Target, a DUF4240 domain-containing protein from Flammeovirga sp. SJP92: MIDWDQEDDDDQLLPLVEELSRNPESEIMEFDNILAEKLYELDGKEYAKNIDPEFAYGNPEGYFSMDLFLYTRCCVVANGKGFYENVLQNPTKMPKGYDYEPLLEVGFSSFHLKTKKSFDEYLDNRQMSVSWETYSNKSKW

Starting design, a 68-residue minibinder: MRPRPRRRRNAKGVIYLYSRARVRGGIATLRVFDARDRLLAEATRRVRERGEVFEEVDKYLDEVAAAL

Folding the sequences together gives this model.
């Protein structure tokens, strides 16, 4: 579904956004829930230690960036199930030097394409079992 | 995916490089740029899956930095 031949991130994700928008709203919301669960599973100090060293958790010569960690986890999810599972078992495989923040917008983009409703209306209906924000998976810190 | 400039050290000091990577049919094309977006080097690497590209980028950035 992701068109990796495109240079721009939004162009890469457009086919996914369009396909998802053809589904019921409940399935659009389920996409976000699954995404949040996958990001939550990676939300731990073992993974955060292995992102770009300048921003890695526990590096005394750097400054830990909670947002860059989230966006790096997005790279892990986007690059396929095999890679995701490999990183889960091998935290040193975390990508360094890449961000994929726009993955977090796919749910809203699809909802808006389908319904023309606002971001506030999207948030009012979104149901996520966990938060994807850094530090949400407290047992892994 | 958006690359960020990566800090490297070589004999001349500290430099910042980034790579744009494209994977097609098991071949990763890696293009390395400086902070002014000038293309410095390009190489291809064989990968078995898309996610392997990240380690190949790190290796190539080290090689390019060492050659400058």
């Amino acid at each position: 579904m992701i068109d990796w031949d495109q240079e721009d991130d939004d162009d890469q994700l457009l086919p996914l956004v369009e396909e998802l928008s053809r589904n019921p709203e409940s399935e659009i919301m389920e996409f976000d829930n699954i995404l949040a669960e996958k990001l939550y599973e990676l939300d731990g100090k073992e993974y955060a230690k292995n992102i770009d060293p300048e921003f890695a958790y526990g590096n005394p010569e750097g400054y830990f960036s909670m947002d860059l960690f989230l966006y790096t986890r997005c790279c892990v999810v986007a690059n396929g199930k095999g890679f995701y599972e490999n990183v889960l078992q091998n935290p040193t495989k975390m990508p360094k030097g890449y961000d994929y923040e726009p993955l977090l917008e796919v749910g809203f983009s699809s909802f808006h394409l389908k319904t023309k409703k606002s971001f506030d209306e999207y948030l009012d209906n979104r149901q996520m079992s966990v938060s994807w924000e850094t530090y949400s998976n407290k047992s892994k810190w | 995916m958006r690359p960020r400039p990566r800090r490297r050290r070589n004999a001349k000091g500290v430099i910042y490089l980034y790579s744009r990577a494209r994977v097609r049919g098991g071949i990763a094309t890696l293009r390395v740029f400086d902070a002014r977006d000038r293309l410095l080097a390009e190489a291809t690497r064989r990968v078995r899956e898309r996610g392997e590209v990240f380690e190949e980028v790190d290796k190539y950035l080290d090689e390019v930095a060492a050659a400058l």

The site centered on a target loop running from Pro95 to Tyr100. Around it lay the helical residues Leu68, Cys75, Asn79, Phe83 and Lys93, an acidic loop carrying Asp52 and Glu54, and Trp4, Asp9 and Gln12 near the target's N-terminus. The binder met this surface with its N-terminal loop, two strands and a helix. All structures here were predicted, and every statement about binding came from a calculation on the modelled interface, not from an experiment.

The first design carried R4H, in the binder's N-terminal loop, and its predicted affinity was higher than that of the start. Arg4 had formed salt bridges with the target's Asp52 and Asp99. His4 gave these up, but hydrogen-bonded to Asp99 and added packing against Tyr98, while keeping the contact with Leu68 and the backbone hydrogen bond to Gly97. A compact polar ring may fit this spot better than a long charged chain. This became the working design.

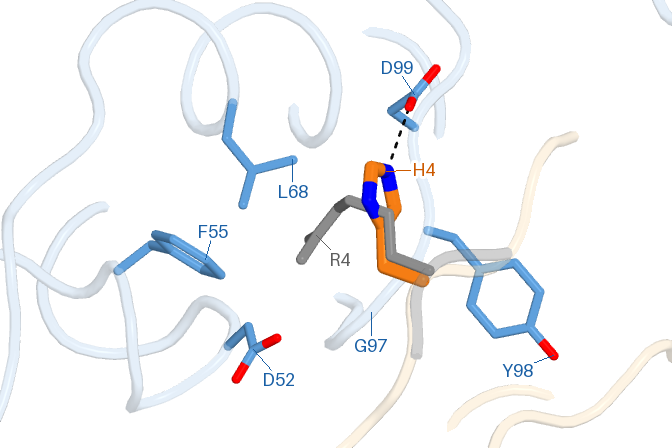
R4H beside the target's Asp52, Leu68, Tyr98 and Asp99, with the old side chain gray, the new one orange and target residues blue. Dashes in these pictures mark polar contacts in a single prediction; the discussion ignores those that don't recur across predictions.

H4K, at the same position, lowered predicted affinity. Lysine restored a salt bridge to the target's Asp99 but no longer packed against Leu68 or Tyr98, and binder Arg7 lost its packing on the target's Glu54. A new salt bridge between binder Arg22 and target Asp5 did not compensate. Shape seemed to matter more than charge at position 4.

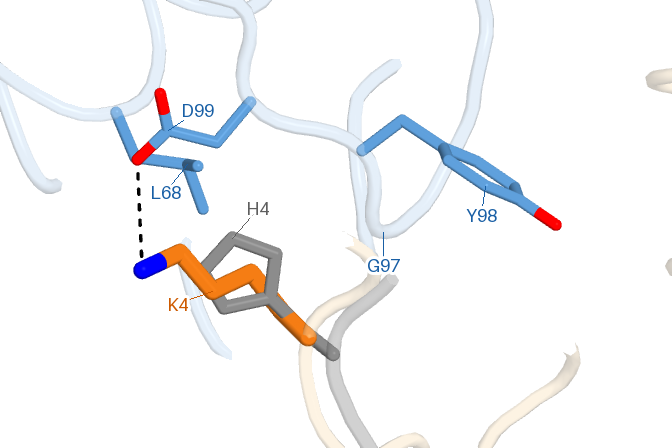
H4K with the target's Leu68, Gly97, Tyr98 and Asp99.

Pairing P3F with H4R gave a much lower predicted affinity. Like the proline before it, Phe3 lay against the target's Tyr98, and it also reached Gly97, while Arg4 recovered its salt bridges. However, the binder shifted, and its Met1 lost contact with the target's Trp4, Asp9 and Gln12. Reverting position 4 undid an earlier gain, and replacing the rigid proline may also have displaced the N-terminus.

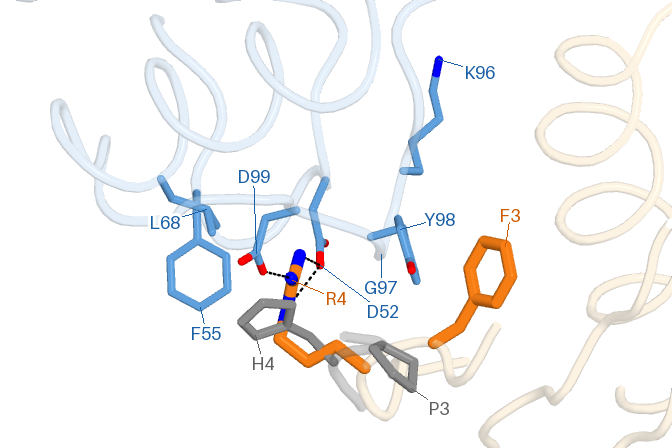
P3F and H4R near the target's Asp52, Gly97, Tyr98 and Asp99.

With R7K in the binder's first strand and R50L in its helix, predicted affinity fell sharply, and the complex could not be modelled reliably. In the working design, Arg7 formed a salt bridge with the target's Glu54, and Arg50 lay against Trp4 and Asn79. The loss could not be assigned to either mutation.

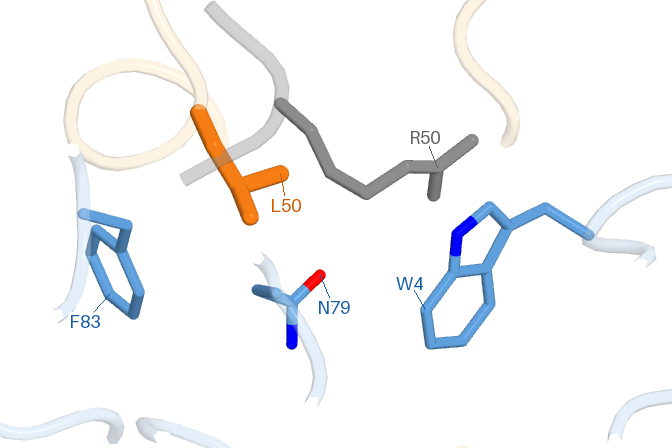
R50L with the target's Trp4, Asn79 and Phe83.

R50Q on its own also left predicted affinity far lower. Glutamine hydrogen-bonded to the target's Asn79 but no longer touched Trp4, and binder Arg7 and Val57 lost their packing on the target's Glu54 and Tyr98. Arginine's length and flat guanidinium group, which pairs well with aromatic rings, may have been needed to engage the tryptophan.

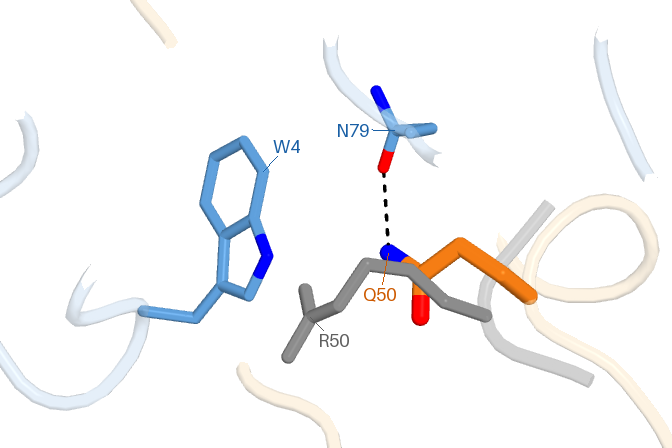
R50Q beside the target's Trp4 and Asn79.

Predicted affinity dropped steeply for F54W, in the binder's helix, and no dependable binding arrangement emerged. Phe54 had nestled among the target's Asn79, Phe83, Pro95 and Tyr98. That largely hydrophobic pocket probably had too little room for the bigger indole ring.

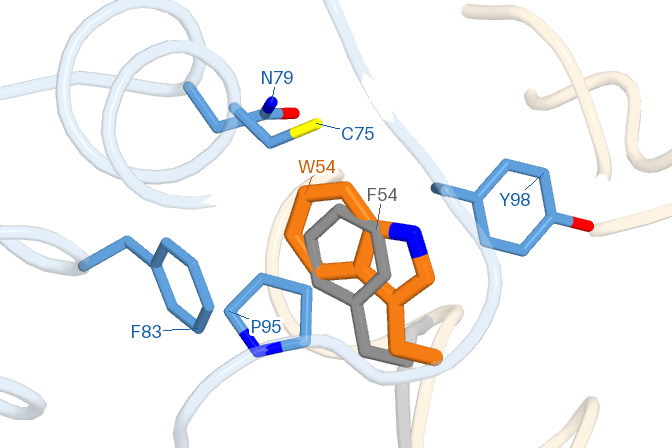
F54W among the target's Cys75, Asn79, Phe83, Pro95 and Tyr98.

R2L, in the N-terminal loop, brought a large decrease in predicted affinity. Leucine kept the backbone hydrogen bond to the target's Asp99 but lost arginine's packing against that residue, and binder Arg6 lost its polar links to the target's Asp52 and Lys96. A hydrophobic side chain was plausibly a poor neighbor for this acidic patch.

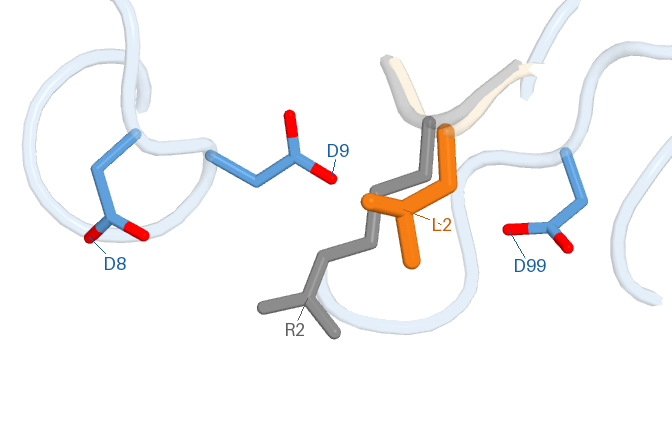
R2L near the target's Asp8, Asp9 and Asp99.

The design combining R2P and R6L had far lower predicted affinity and no credible docked position. Proline lacks an amide hydrogen, so it could have disturbed the backbone pairing between binder position 2 and the target's Asp99. Leucine, in the first strand, could not reproduce the polar bonds of Arg6 to the target's Asp52 and Lys96. Either change might have been responsible.

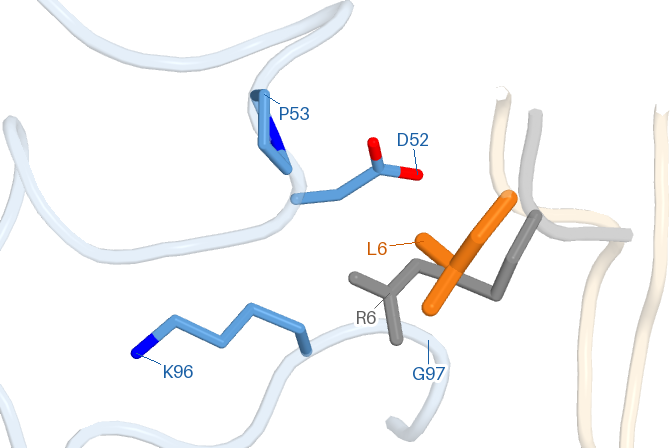
R6L with the target's Asp52, Pro53, Lys96 and Gly97.

R50Y and G51I, neighbors in the helix, together reduced predicted affinity greatly, leaving the binder's placement uncertain. Besides removing the arginine that lay on the target's Trp4, they put a branched side chain where glycine had only grazed Asn79 and Phe83. Crowding was a possible cause.

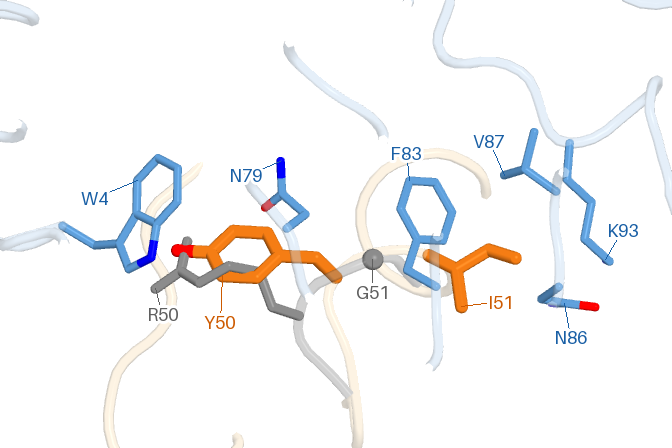
R50Y and G51I, laid onto the earlier design's pose, near the target's Trp4, Asn79 and Phe83.

For R7S with R50L, predicted affinity was again much lower, without a trustworthy model of the complex. Serine could not replace the salt bridge from Arg7 to the target's Glu54. Given the result for R50Q, though, losing Arg50 might have been enough by itself.

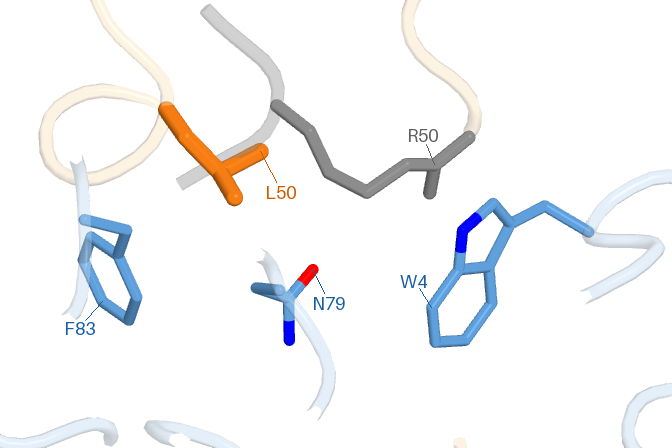
R50L next to the target's Trp4, Asn79 and Phe83.

The helix mutation E55I resulted in lower predicted affinity. Isoleucine still touched the target's Lys93, but the glutamate's salt bridge was gone, even as binder His4 gained a hydrogen bond to the target's Asp52. The lysine appeared to prefer an opposite charge to a nonpolar contact.

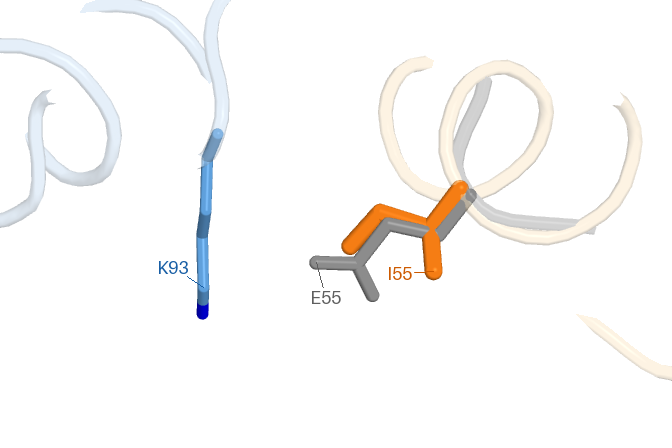
E55I beside the target's Lys93.

V57R, further along the helix, pushed predicted affinity far down. Arginine kept valine's packing on the target's Tyr98 and added a hydrogen bond to the Lys96 backbone. Elsewhere the contacts rearranged: the binder's Met1 and Ala21 picked up Tyr98, while its Arg7 and Tyr16 lost interactions with the target's Glu54. The long charged chain may have unsettled a fit that suited a small hydrophobic residue.

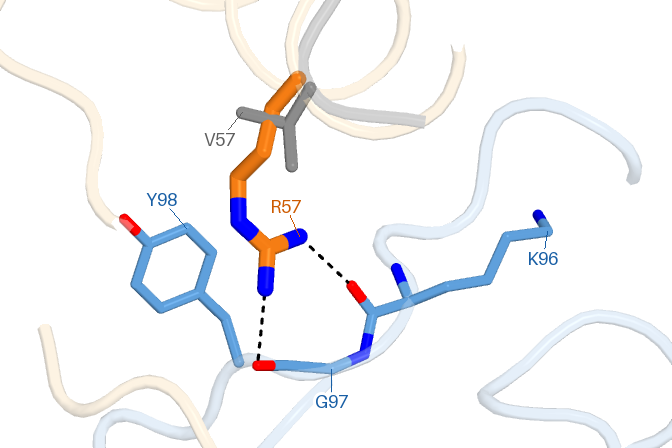
V57R with the target's Lys96, Gly97 and Tyr98.

When P5R was combined with R50K, predicted affinity was far lower and the binder found no convincing position. Pro5 had only brushed the target's Asp52, although it may have stiffened the binder's loop. Lysine preserved the charge of Arg50 but not its flat end group. The two effects could not be separated.

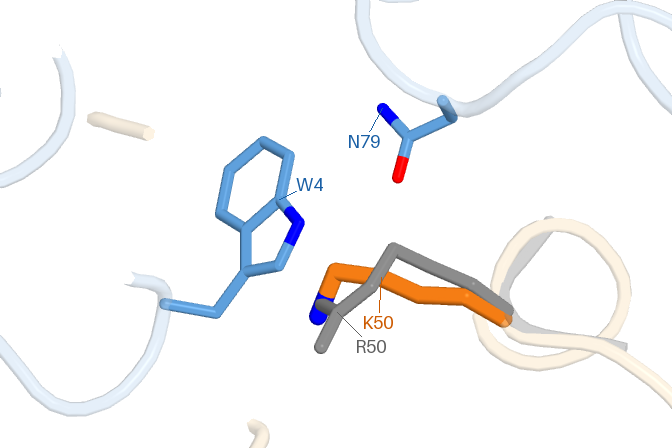
R50K beside the target's Trp4 and Asn79.

E49Q, in the loop before the helix, had lower predicted affinity. Both side chains made only glancing contact with the target's Gly82 and Phe83, so the local contacts did not explain the result. The losses lay further away, where binder His4, Arg6 and Val57 gave up interactions with the target's Leu68, Asp52 and Tyr98, respectively.

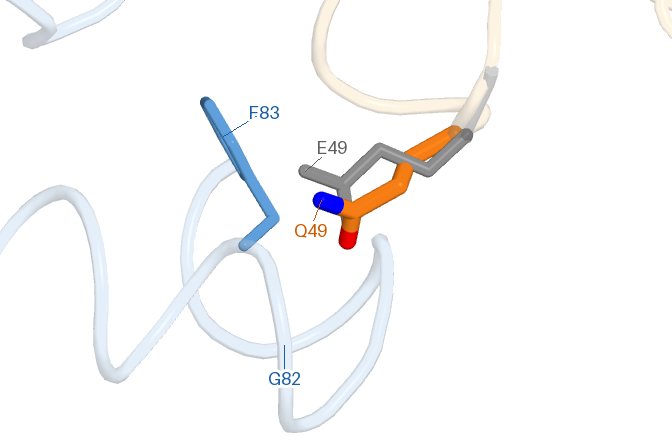
E49Q near the target's Gly82 and Phe83.

R6Q, in the first strand, raised predicted affinity. Glutamine still packed against the target's Lys96 and Gly97, although it lost the salt bridge to Asp52 and the hydrogen bond to the Lys96 backbone. Binder His4 now hydrogen-bonded to Asp52. Removing the arginine may have freed that aspartate for the histidine and eased repulsion from Lys96. The working design now carried R4H and R6Q.

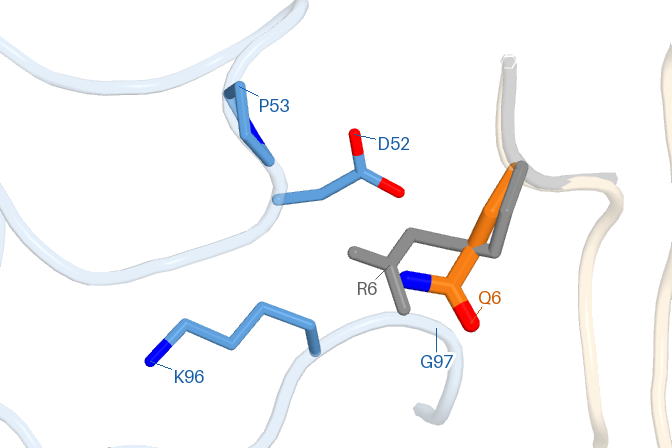
R6Q with the target's Asp52, Pro53, Lys96 and Gly97.

Tried on this new background, F54W once more gave much lower predicted affinity and no reliable complex. The repeat supported the idea that the pocket formed by the target's Asn79, Phe83, Pro95 and Tyr98 was sized for phenylalanine.

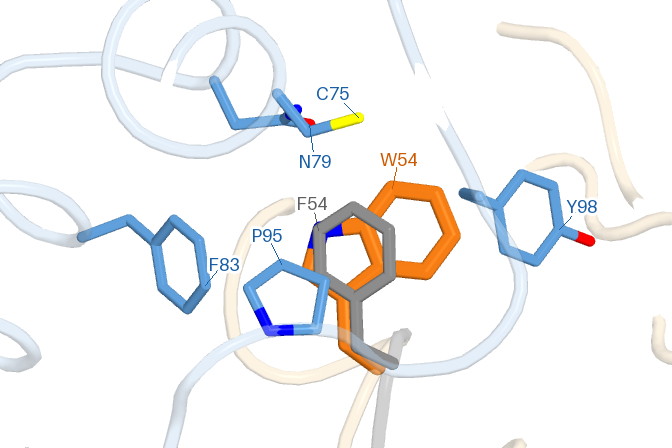
F54W with the target's Cys75, Asn79, Phe83, Pro95 and Tyr98.

M1V, at the binder's N-terminus, cut predicted affinity heavily. Valine retained the backbone hydrogen bonds to the target's Asp9 and Gln12 and the packing on Trp4, Cys75 and Tyr100, but touched Tyr98 in place of Asn79. Binder Arg7 and Tyr16 also lost their polar bonds to the target's Glu54. Methionine's longer, flexible chain probably filled this pocket better than a short branched one.

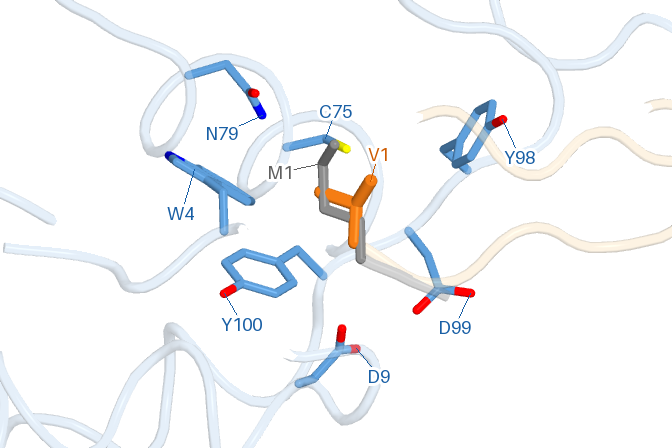
M1V among the target's Trp4, Cys75, Asn79, Tyr98 and Tyr100.

H4D together with E49D produced far lower predicted affinity, with the binding mode unresolved. Asp4 replaced the ring that bonded to the target's Asp52 with a negative charge, which Asp52 and Asp99 would be expected to repel. Asp49 shortened a residue that, in the working design, now packed on the target's Phe83 and hydrogen-bonded to its backbone. Neither mutation was tested alone.

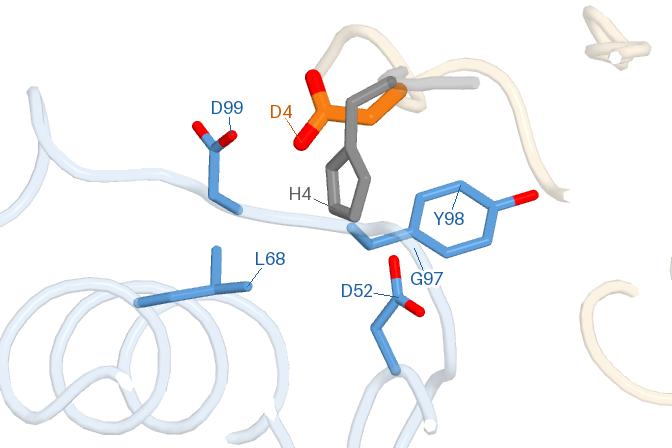
H4D near the target's Asp52, Leu68, Tyr98 and Asp99.

With S19T in the second strand and D58Q in the helix, predicted affinity was higher. Thr19 kept serine's backbone hydrogen bond to the target's Tyr98. Asp58 had been only marginally in contact with the target's Lys96, whereas the longer Gln58 packed against it and hydrogen-bonded to its backbone. That was the visible gain, but threonine's preference for strands could also have helped. Both mutations were kept.

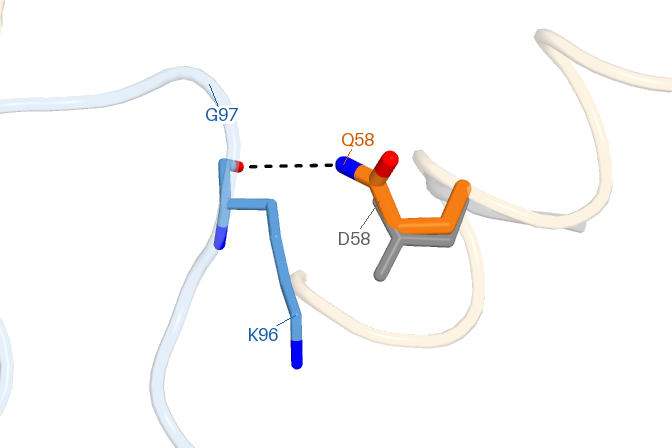
D58Q beside the target's Lys96 and Gly97.

This was the best design overall. It carried R4H, R6Q, S19T and D58Q, its interface was modelled with confidence, and its predicted affinity was far higher than that of the start.

Final design: MRPHPQRRRNAKGVIYLYTRARVRGGIATLRVFDARDRLLAEATRRVRERGEVFEEVQKYLDEVAAAL

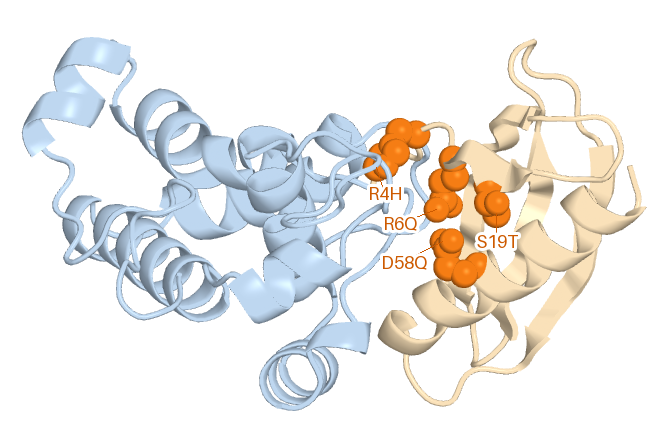
The final complex, with the target pale blue, the binder pale orange and side chains that differ from the start as orange spheres.

Overall, the predictions favored a binder that followed the target's Pro95 to Tyr100 loop, with backbone hydrogen bonds from positions 2, 4 and 19 and closely fitted side chains on either side. They favored methionine at position 1 for the pocket by the target's Trp4 and Cys75, phenylalanine at 54 between Phe83, Pro95 and Tyr98, and a small hydrophobic residue at 57 against Tyr98. Arginine was preferred at binder positions 2 and 50, and glutamate at 49 and 55, the last pairing with the target's Lys93. Near the target's Asp52 and Lys96, the models preferred histidine at 4 and glutamine at 6 to long basic side chains, with Gln58 and Thr19 supported only as a pair. The changes to avoid were enlarging Phe54 or Val57, shortening Met1, replacing Arg50, and making positions 2 or 55 hydrophobic. An extra salt bridge or hydrogen bond did not raise predicted affinity when it came at the expense of packing.